Researcher: The target is RNA 2',3'-cyclic phosphodiesterase from Burkholderiales, possibly one domain of it.
Target sequence: MSVPSVQPDPWPAARSGRDGMRLFFALWPQPSVRAALMQHAGQWRFSAPARPTPSDKLHLTLLFMDGVPESSLQVLADIGQHIAAQAPGFRLQLDTAALWPRGGIAHLAPSQPPRELASLRQALLDAVRQAGVPHDARAFRPHVTLARRAQAARPPEAFVPVVWLADALSLAQSVLGSGRYAVLDNWRLAQGR
Starting minibinder, 63 residues: DDEEDEQFRGVLLDILTVMAEYLADYAAEAARNGAGSPAAQDYLRQYLRMARIYLFVYNRRRR

In silico complex, binder last:
């Protein structure tokens, strides 16, 4: 099975650059988690032409939505706010360092994704589908991209897993043609257990 | 509360940064191929869209 990437580079080509928005729901790490992810990435051996992910762009994508009309922005923000208010925070253990050969995607992933993560992603998918918003329904492969074009990269043989106490949901835009993200809104998840 | 306010300001700053980048892209393209070129027009359109998104985010916080 080909590995679907929820990062923009394997994302289906946008329509001509005048139509629709490219949006996604994501988990964005707190500063301490971001620092831990950067420390982990430093244990990899990257060489040209690898493009390491800048610290401020590290994230875990939950649902991509391409071709989204501006008129849908309000309903998407309402979906994010409502679902975040009902979804508990959870502990995410990023314990698998691997490379997807297509695109050279060096990444961290959980070997045992928590049920809360899967439930959050499913709730978003169901709500976005019900709202009629264009979206990517392909299989969910949770991960944090550490670098692209890293076909020659080597992960560390052993490492301390990165623990992420996920407590917030973001709605972000992938800015077409620039490779930049703009976080549009952010909501705390329900008080965790 | 200070953390939520800081996150909100960070969101608006990200949007402004994207807007500034589109404006710079527009200016560069307009200088090369004229303001009427399809690429220049697209950069301007994207700038205006991001301005509307800025207002959406700002007004949503105020509700």
């Amino acid at each position: 099975m080909s590995v679907p990437s929820v990062q923009p580079d394997p994302w289906p080509a946008a329509r001509s650059g005048r139509d629709g928005m490219r949006l996604f729901f994501a988990l964005w790490p707190q500063p301490s988690v971001r620092a831990a992810l950067m420390q982990h990435a430093g244990q990899w051996r990257f060489s040209a032409p690898a493009r390491p992910t800048p610290s401020d762009k590290l994230h875990l994508t939950l649902l991509f939505m391409d071709g989204v009309p501006e008129s849908s922005l309000q309903v998407l923000a309402d979906i994010g706010q409502h679902i975040a208010a009902q979804a508990p925070g959870f502990r995410l253990q990023l314990d698998t360092a691997a490379l997807w050969p297509r695109g050279g995607i060096a990444h961290l992933a959980p070997s045992q994704p928590p049920r809360e993560l899967a439930s959050l992603r499913q709730a978003l998918l169901d709500a976005v589908r019900q709202a009629g918003v264009p979206h990517d329904a392909r299989a969910f492969r949770p991960h944090v991209t550490l670098a692209r074009r890293a076909q020659a990269a080597r992960p560390p043989e052993a490492f301390v897993p990165v623990v992420w106490l996920a407590d917030a949901l973001s709605l972000a835009q992938s800015v077409l043609g620039s490779g930049r993200y703009a976080v549009l809104d952010n909501w705390r998840l329900a008080q965790g257990r | 509360d200070d953390e939520e306010d800081e996150q909100f300001r960070g969101v608006l700053l990200d949007i402004l940064t994207v807007m500034a980048e589109y404006l710079a892209d527009y200016a560069a393209e307009a200088a090369r191929n004229g303001a009427g070129s399809p690429a220049a027009q697209d950069y301007l359109r994207q700038y205006l869209r991001m301005a509307r998104i800025y207002l959406f985010v700002y007004n949503r916080r105020r509700r």

Modeller: All the structures and binding results we discuss are computed; none has been measured.

Researcher: The first candidate carries E21→R/F56→Y. In the parent sequence, meaning the best design so far, E21 on the binder's first helix forms a salt bridge with the target's R180. F56, on the second helix, packs against the target's L73, Q74 and A77. What happens?

Modeller: Predicted binding is greatly reduced, so the parent sequence stays. The model settles on no reliable position for either new side chain. R21 would bring a positive charge towards the target's R180, a likely source of repulsion, but the pair can't tell us how much Y56 contributes.

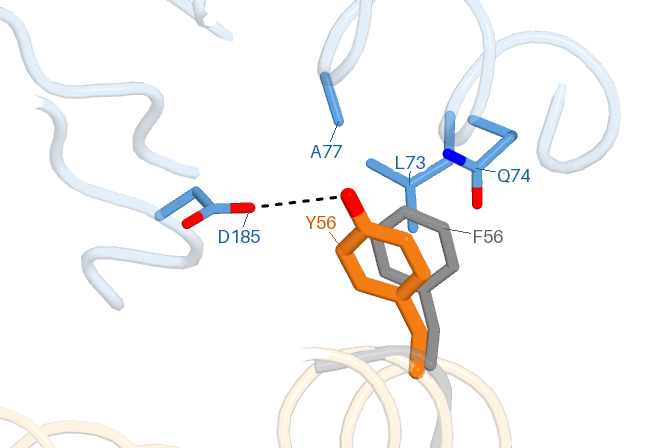
Close-up of F56→Y near the target's L73, Q74, A77 and D185, with the old side chain in gray, the new one in orange and the target's residues in blue. In every panel, a dashed line is a polar contact in that particular model; only those that persist from model to model count as bonds in the text.

Researcher: Next is R60→Y, in the loop after helix 2. R60 forms salt bridges with the target's D78 and D185, hydrogen-bonds to Q81 and to the backbone of A77, and packs on A77.

Modeller: This substitution is predicted to destabilize the complex severely, and it is not kept. Y60 has no dependable placement, so its contacts are unknown. Probably the loss of a positive charge between two target acids matters most.

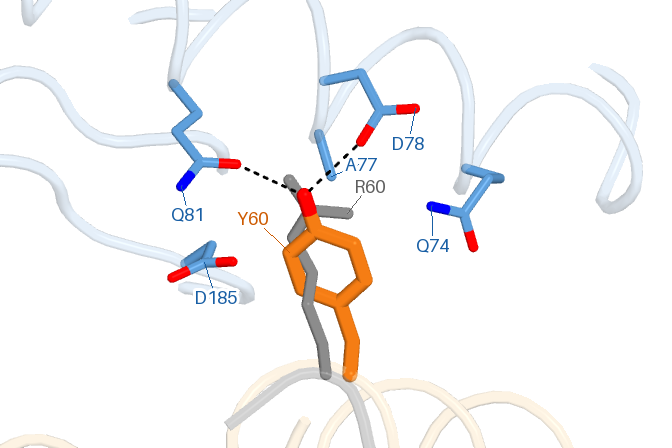
Close-up of R60→Y near the target's Q74, A77, D78, Q81 and D185.

Researcher: What about R49→E on helix 2? R49 pairs with the target's E70, packs on it, and hydrogen-bonds to the backbone of R18.

Modeller: Computed binding goes down, though less drastically than in the first two candidates. The parent sequence remains. E49 can't be placed with confidence, but an acid here would face the acidic E70, so like charges may explain the drop.

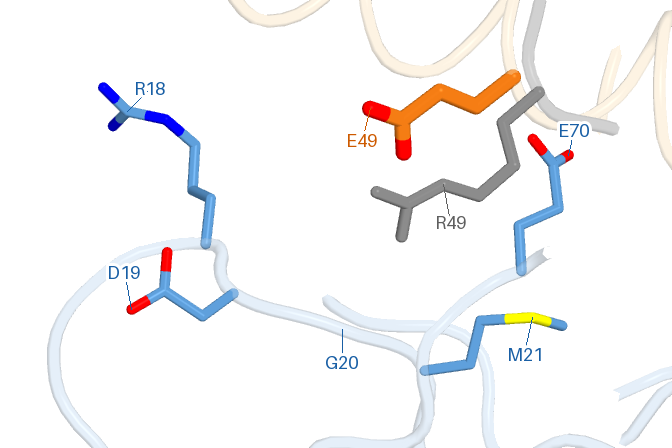
Close-up of R49→E near the target's R18, D19, G20, M21 and E70.

Researcher: Back to the loop with R60→M. The same arginine contacts are at stake: D78, D185, Q81 and A77 on the target. Methionine is long and flexible but uncharged.

Modeller: It is expected to hurt affinity badly, and the parent sequence is unchanged. M60 also lacks a trustworthy position. Length without charge seems not to replace arginine beside those two acids.

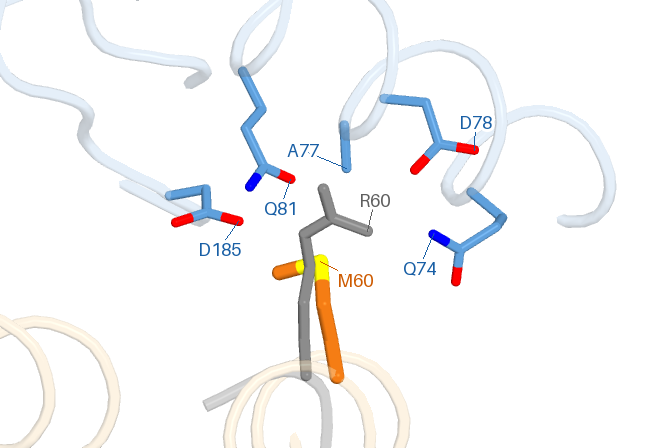
Close-up of R60→M near the target's Q74, A77, D78, Q81 and D185.

Researcher: Now V18→K/E21→K, both on helix 1. V18 packs on the target's V175, and E21 holds its salt bridge with R180.

Modeller: Predicted binding falls steeply; neither lysine is carried forward. Their positions are unresolved in the model. Two added positive charges near the target's R180 plausibly repel it, though the shares of K18 and K21 can't be separated.

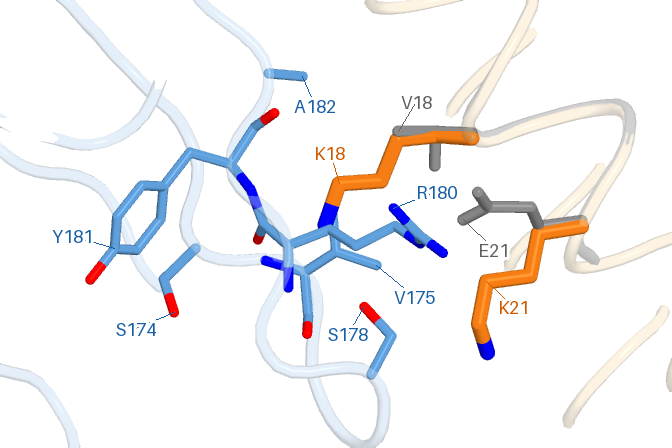
Close-up of V18→K/E21→K, laid onto the earlier design's pose, near the target's S174, V175, S178, R180, Y181 and A182.

Researcher: The next candidate has P38→D/R49→Q, both on helix 2. P38 has no lasting contact with the target, while R49 has its salt bridge with E70 and its hydrogen bond to the backbone of R18.

Modeller: Predicted binding is essentially unchanged, and the parent sequence is retained. D38 still touches nothing consistently. Q49 hydrogen-bonds to the target's E70, packs on it, and reaches the backbone of D19. A neutral polar side chain can apparently still partner E70, without the repulsion expected of an acid.

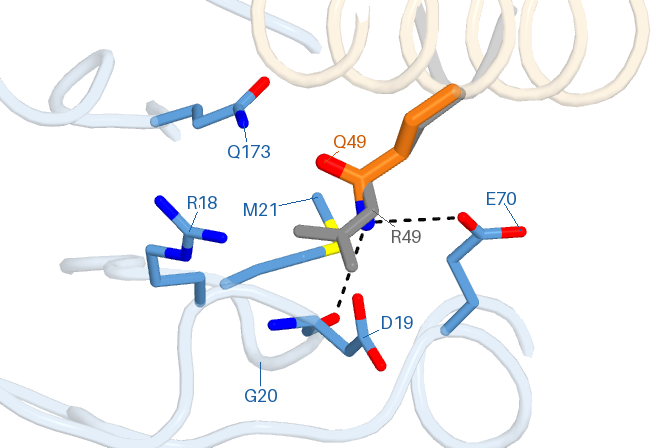
Close-up of R49→Q near the target's R18, D19, G20, M21, E70 and Q173.

Researcher: Then Q46→N/R52→D, again on helix 2. Q46 only grazes the target's R18, and R52 forms a salt bridge with E70.

Modeller: The pair is expected to hurt strongly, so it is dropped. Neither new residue has a well-defined pose. D52 swaps an attraction to the target's E70 for a likely repulsion, which may be the larger problem, but N46 was not tested alone.

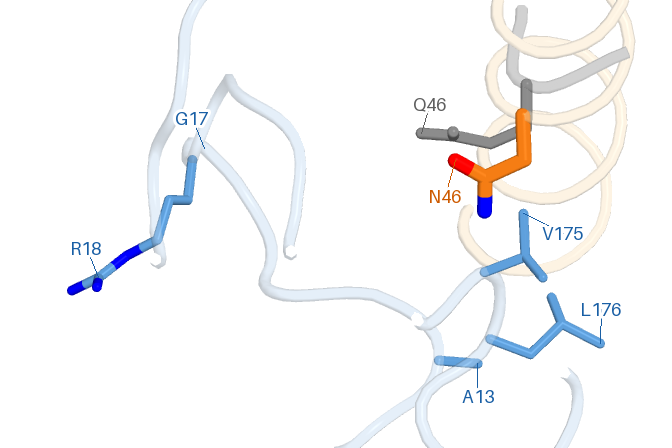
Close-up of Q46→N near the target's A13, G17, R18, V175 and L176.

Researcher: On helix 1, the next substitution is Y22→E. Y22 packs on the target's V175.

Modeller: Computed binding goes up by a large margin, and E22 joins the parent sequence. It forms a salt bridge with the target's R180 and a hydrogen bond to S178. The binder's D25 now pairs with R180 too, and Q46 packs on V175, while V18 loses V175 and V57 loses L184. The likely gain is more negative charge around R180.

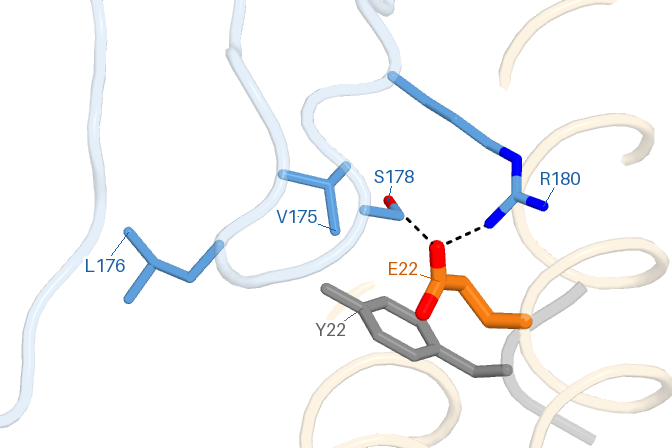
Close-up of Y22→E near the target's V175, L176, S178 and R180.

Researcher: With E22 in place, F56→M is next. F56 still packs on the target's L73, Q74 and A77.

Modeller: The change is predicted to destabilize the complex markedly, and F56 stays. M56 keeps only L73. A few contacts appear elsewhere, including a salt bridge from the binder's R61 to the target's D185, but they don't make up for it. Losing the broad aromatic face is a reasonable explanation.

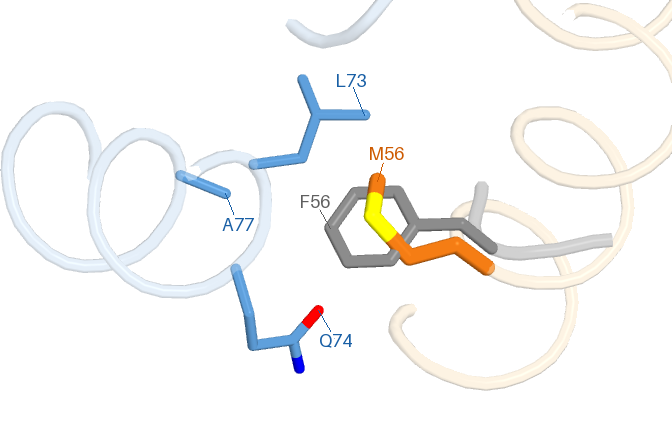
Close-up of F56→M near the target's L73, Q74 and A77.

Researcher: Consider V11→A on helix 1, where V11 packs on the target's V183 and L184.

Modeller: Predicted binding is far weaker, so V11 is kept. A11 makes only slight contact with V183. E22 also loses its links to the target's S178 and R180. The smaller side chain probably fills this greasy patch poorly; why the effect extends to E22 isn't clear from the contacts.

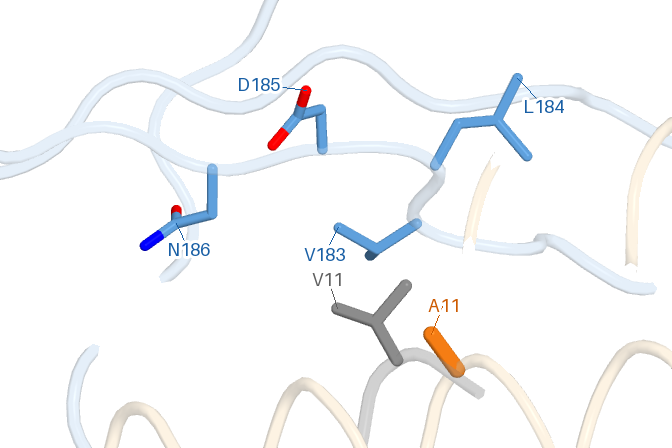
Close-up of V11→A near the target's V183, L184, D185 and N186.

Researcher: The next candidate combines D14→W on helix 1 with V57→R on helix 2. D14 has no steady partner on the target, and V57 makes only marginal contact with L184.

Modeller: The two together are predicted to stabilize the complex, a plain improvement, and both enter the parent sequence. W14 packs on the target's W28, Y181, A182 and V183 and hydrogen-bonds to the backbone of Y181. R57 forms a salt bridge with D185, packs on it, and hydrogen-bonds to the backbone of L184. Both positions gain contacts, but the credit can't be divided.

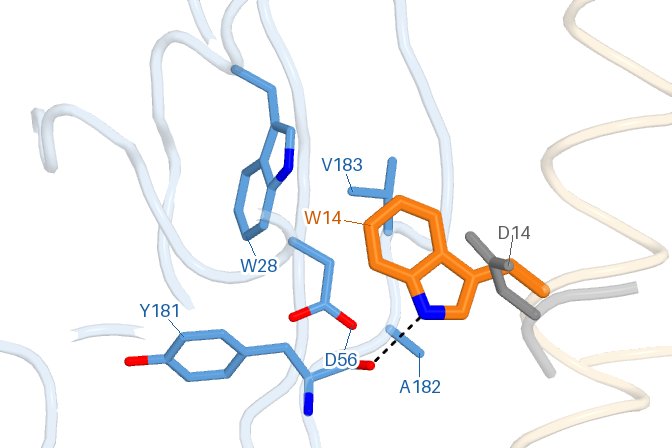
Close-up of D14→W near the target's W28, D56, Y181, A182 and V183.

Researcher: Does Q46→D change anything? Q46, on helix 2, now packs on the target's V175.

Modeller: Computed binding stays about level, so Q46 remains. D46 still packs on V175 and adds a hydrogen bond to the backbone of G177. The extra bond brings no visible benefit, and the contacts don't say why.

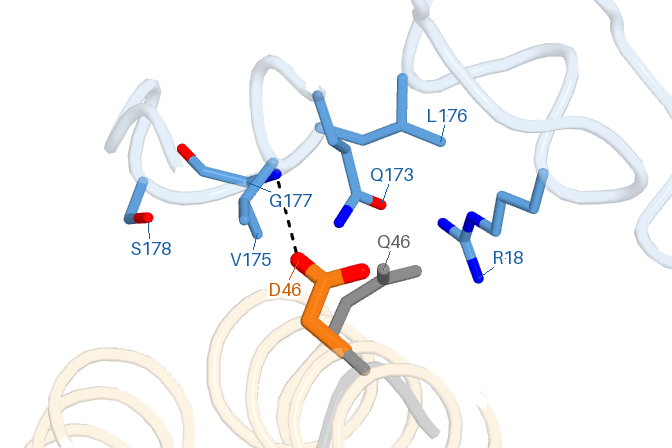
Close-up of Q46→D near the target's R18, Q173, V175, L176, G177 and S178.

Researcher: Another loop substitution, R60→V. The arginine still bridges the target's D78 and D185 and contacts A77 and Q81.

Modeller: It is expected to reduce affinity drastically, and R60 is retained. V60 finds no steady contact, and the neighbouring F56 loses L73 and A77. A short, uncharged side chain likely can't engage the two acids.

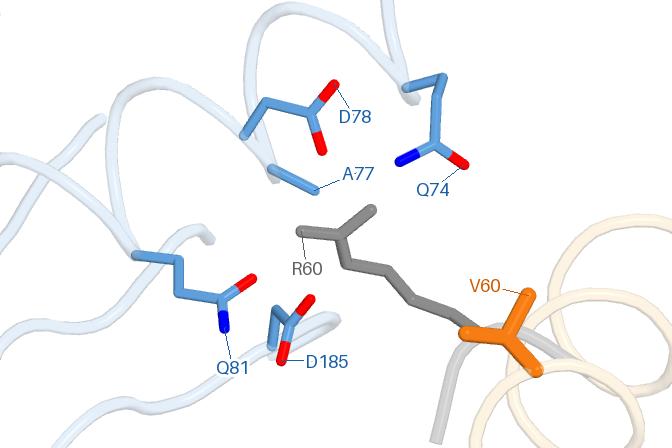
Close-up of R60→V near the target's Q74, A77, D78, Q81 and D185.

Researcher: Now F56→W/R63→E. F56 packs on the target's L73, Q74 and A77; R63, at the end of the chain, touches nothing consistently.

Modeller: Predicted binding is improved, again by a plain step, and both substitutions are carried forward. W56 keeps all three packing contacts and adds a hydrogen bond to Q74. E63 still has no steady partner, and V18 now packs on the target's A182. Tryptophan's larger aromatic surface and polar N–H may help, though E63 was never tested separately.

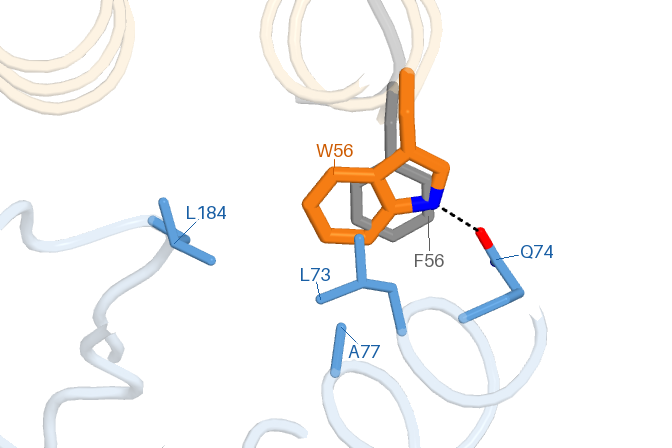
Close-up of F56→W near the target's L73, Q74, A77 and L184.

Researcher: What of I15→F/R60→E? I15, on helix 1, packs on the target's L184, and R60 keeps its contacts with D78, D185, A77 and Q81.

Modeller: The combination is expected to hurt heavily, so the parent sequence stands. F15 shifts to A182, while E60 hydrogen-bonds to Q74 but sits close to D78 and D185. Acid near acid is a probable cause; F15's own effect remains unknown.

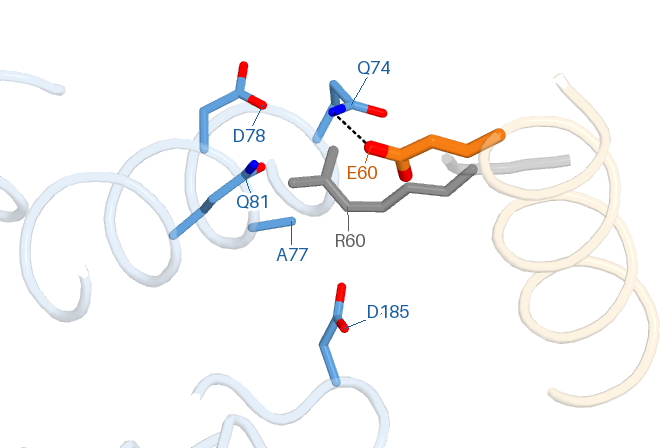
Close-up of R60→E near the target's Q74, A77, D78, Q81 and D185.

Researcher: The last candidate is E21→D/R49→Q. E21 pairs with the target's R180. R49 pairs with E70, packs on M21, and hydrogen-bonds to the backbone of D19 and G20.

Modeller: Computed binding drops sharply, and neither substitution is kept. Neither side chain is placed reliably. Aspartate keeps the charge but is shorter, so it may reach R180 less well. R49→Q was close to neutral alongside P38→D, but in an earlier parent sequence, so the blame stays unassigned.

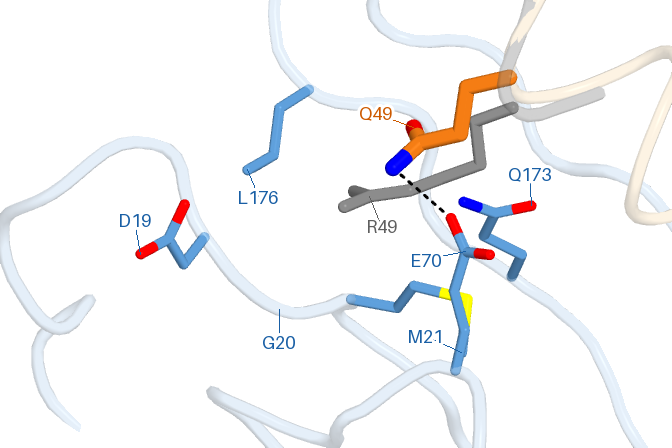
Close-up of R49→Q near the target's D19, G20, M21, E70, Q173 and L176.

Researcher: Which design finishes as the overall best?

Modeller: The one carrying Y22→E, D14→W/V57→R and F56→W/R63→E, with predicted binding far better than the starting design's.
Final sequence: DDEEDEQFRGVLLWILTVMAEELADYAAEAARNGAGSPAAQDYLRQYLRMARIYLWRYNRRRE

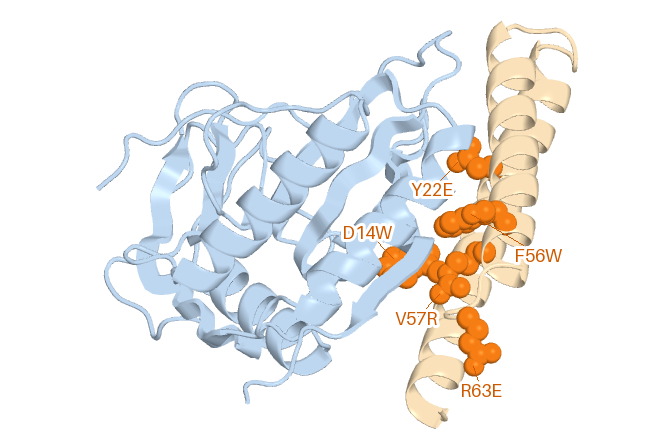
The whole final complex, with the target in pale blue, the binder in pale orange and the side chains that differ from the start as orange spheres.

Researcher: So what does this target want from a binder?

Modeller: The predictions favor matching its charges. Around the target's R180, they favor acids: E22 has the clearest support, and E21 is best left alone, since every candidate changing it does much worse, though always alongside another substitution. Near D78 and D185, keep arginine at position 60; tyrosine, methionine and valine each fail there alone, and glutamate fails in a pair. R57 also suits D185, but was tested only with W14.

Facing E70, positions 49 and 52 should avoid acids, with the evidence at 52 coming from a pair. Glutamine at 49 is tolerated in one pairing and not in another, so arginine is the safer choice.

Greasy contacts matter too. Position 11 needs more bulk than alanine against V183 and L184. Position 56 wants a broad aromatic over L73, Q74 and A77: phenylalanine clearly outdoes methionine, and tryptophan looks better still, with E63 as a caveat. W14 probably helps by covering W28, A182 and V183. Position 46 is more forgiving, accepting glutamine or aspartate beside V175.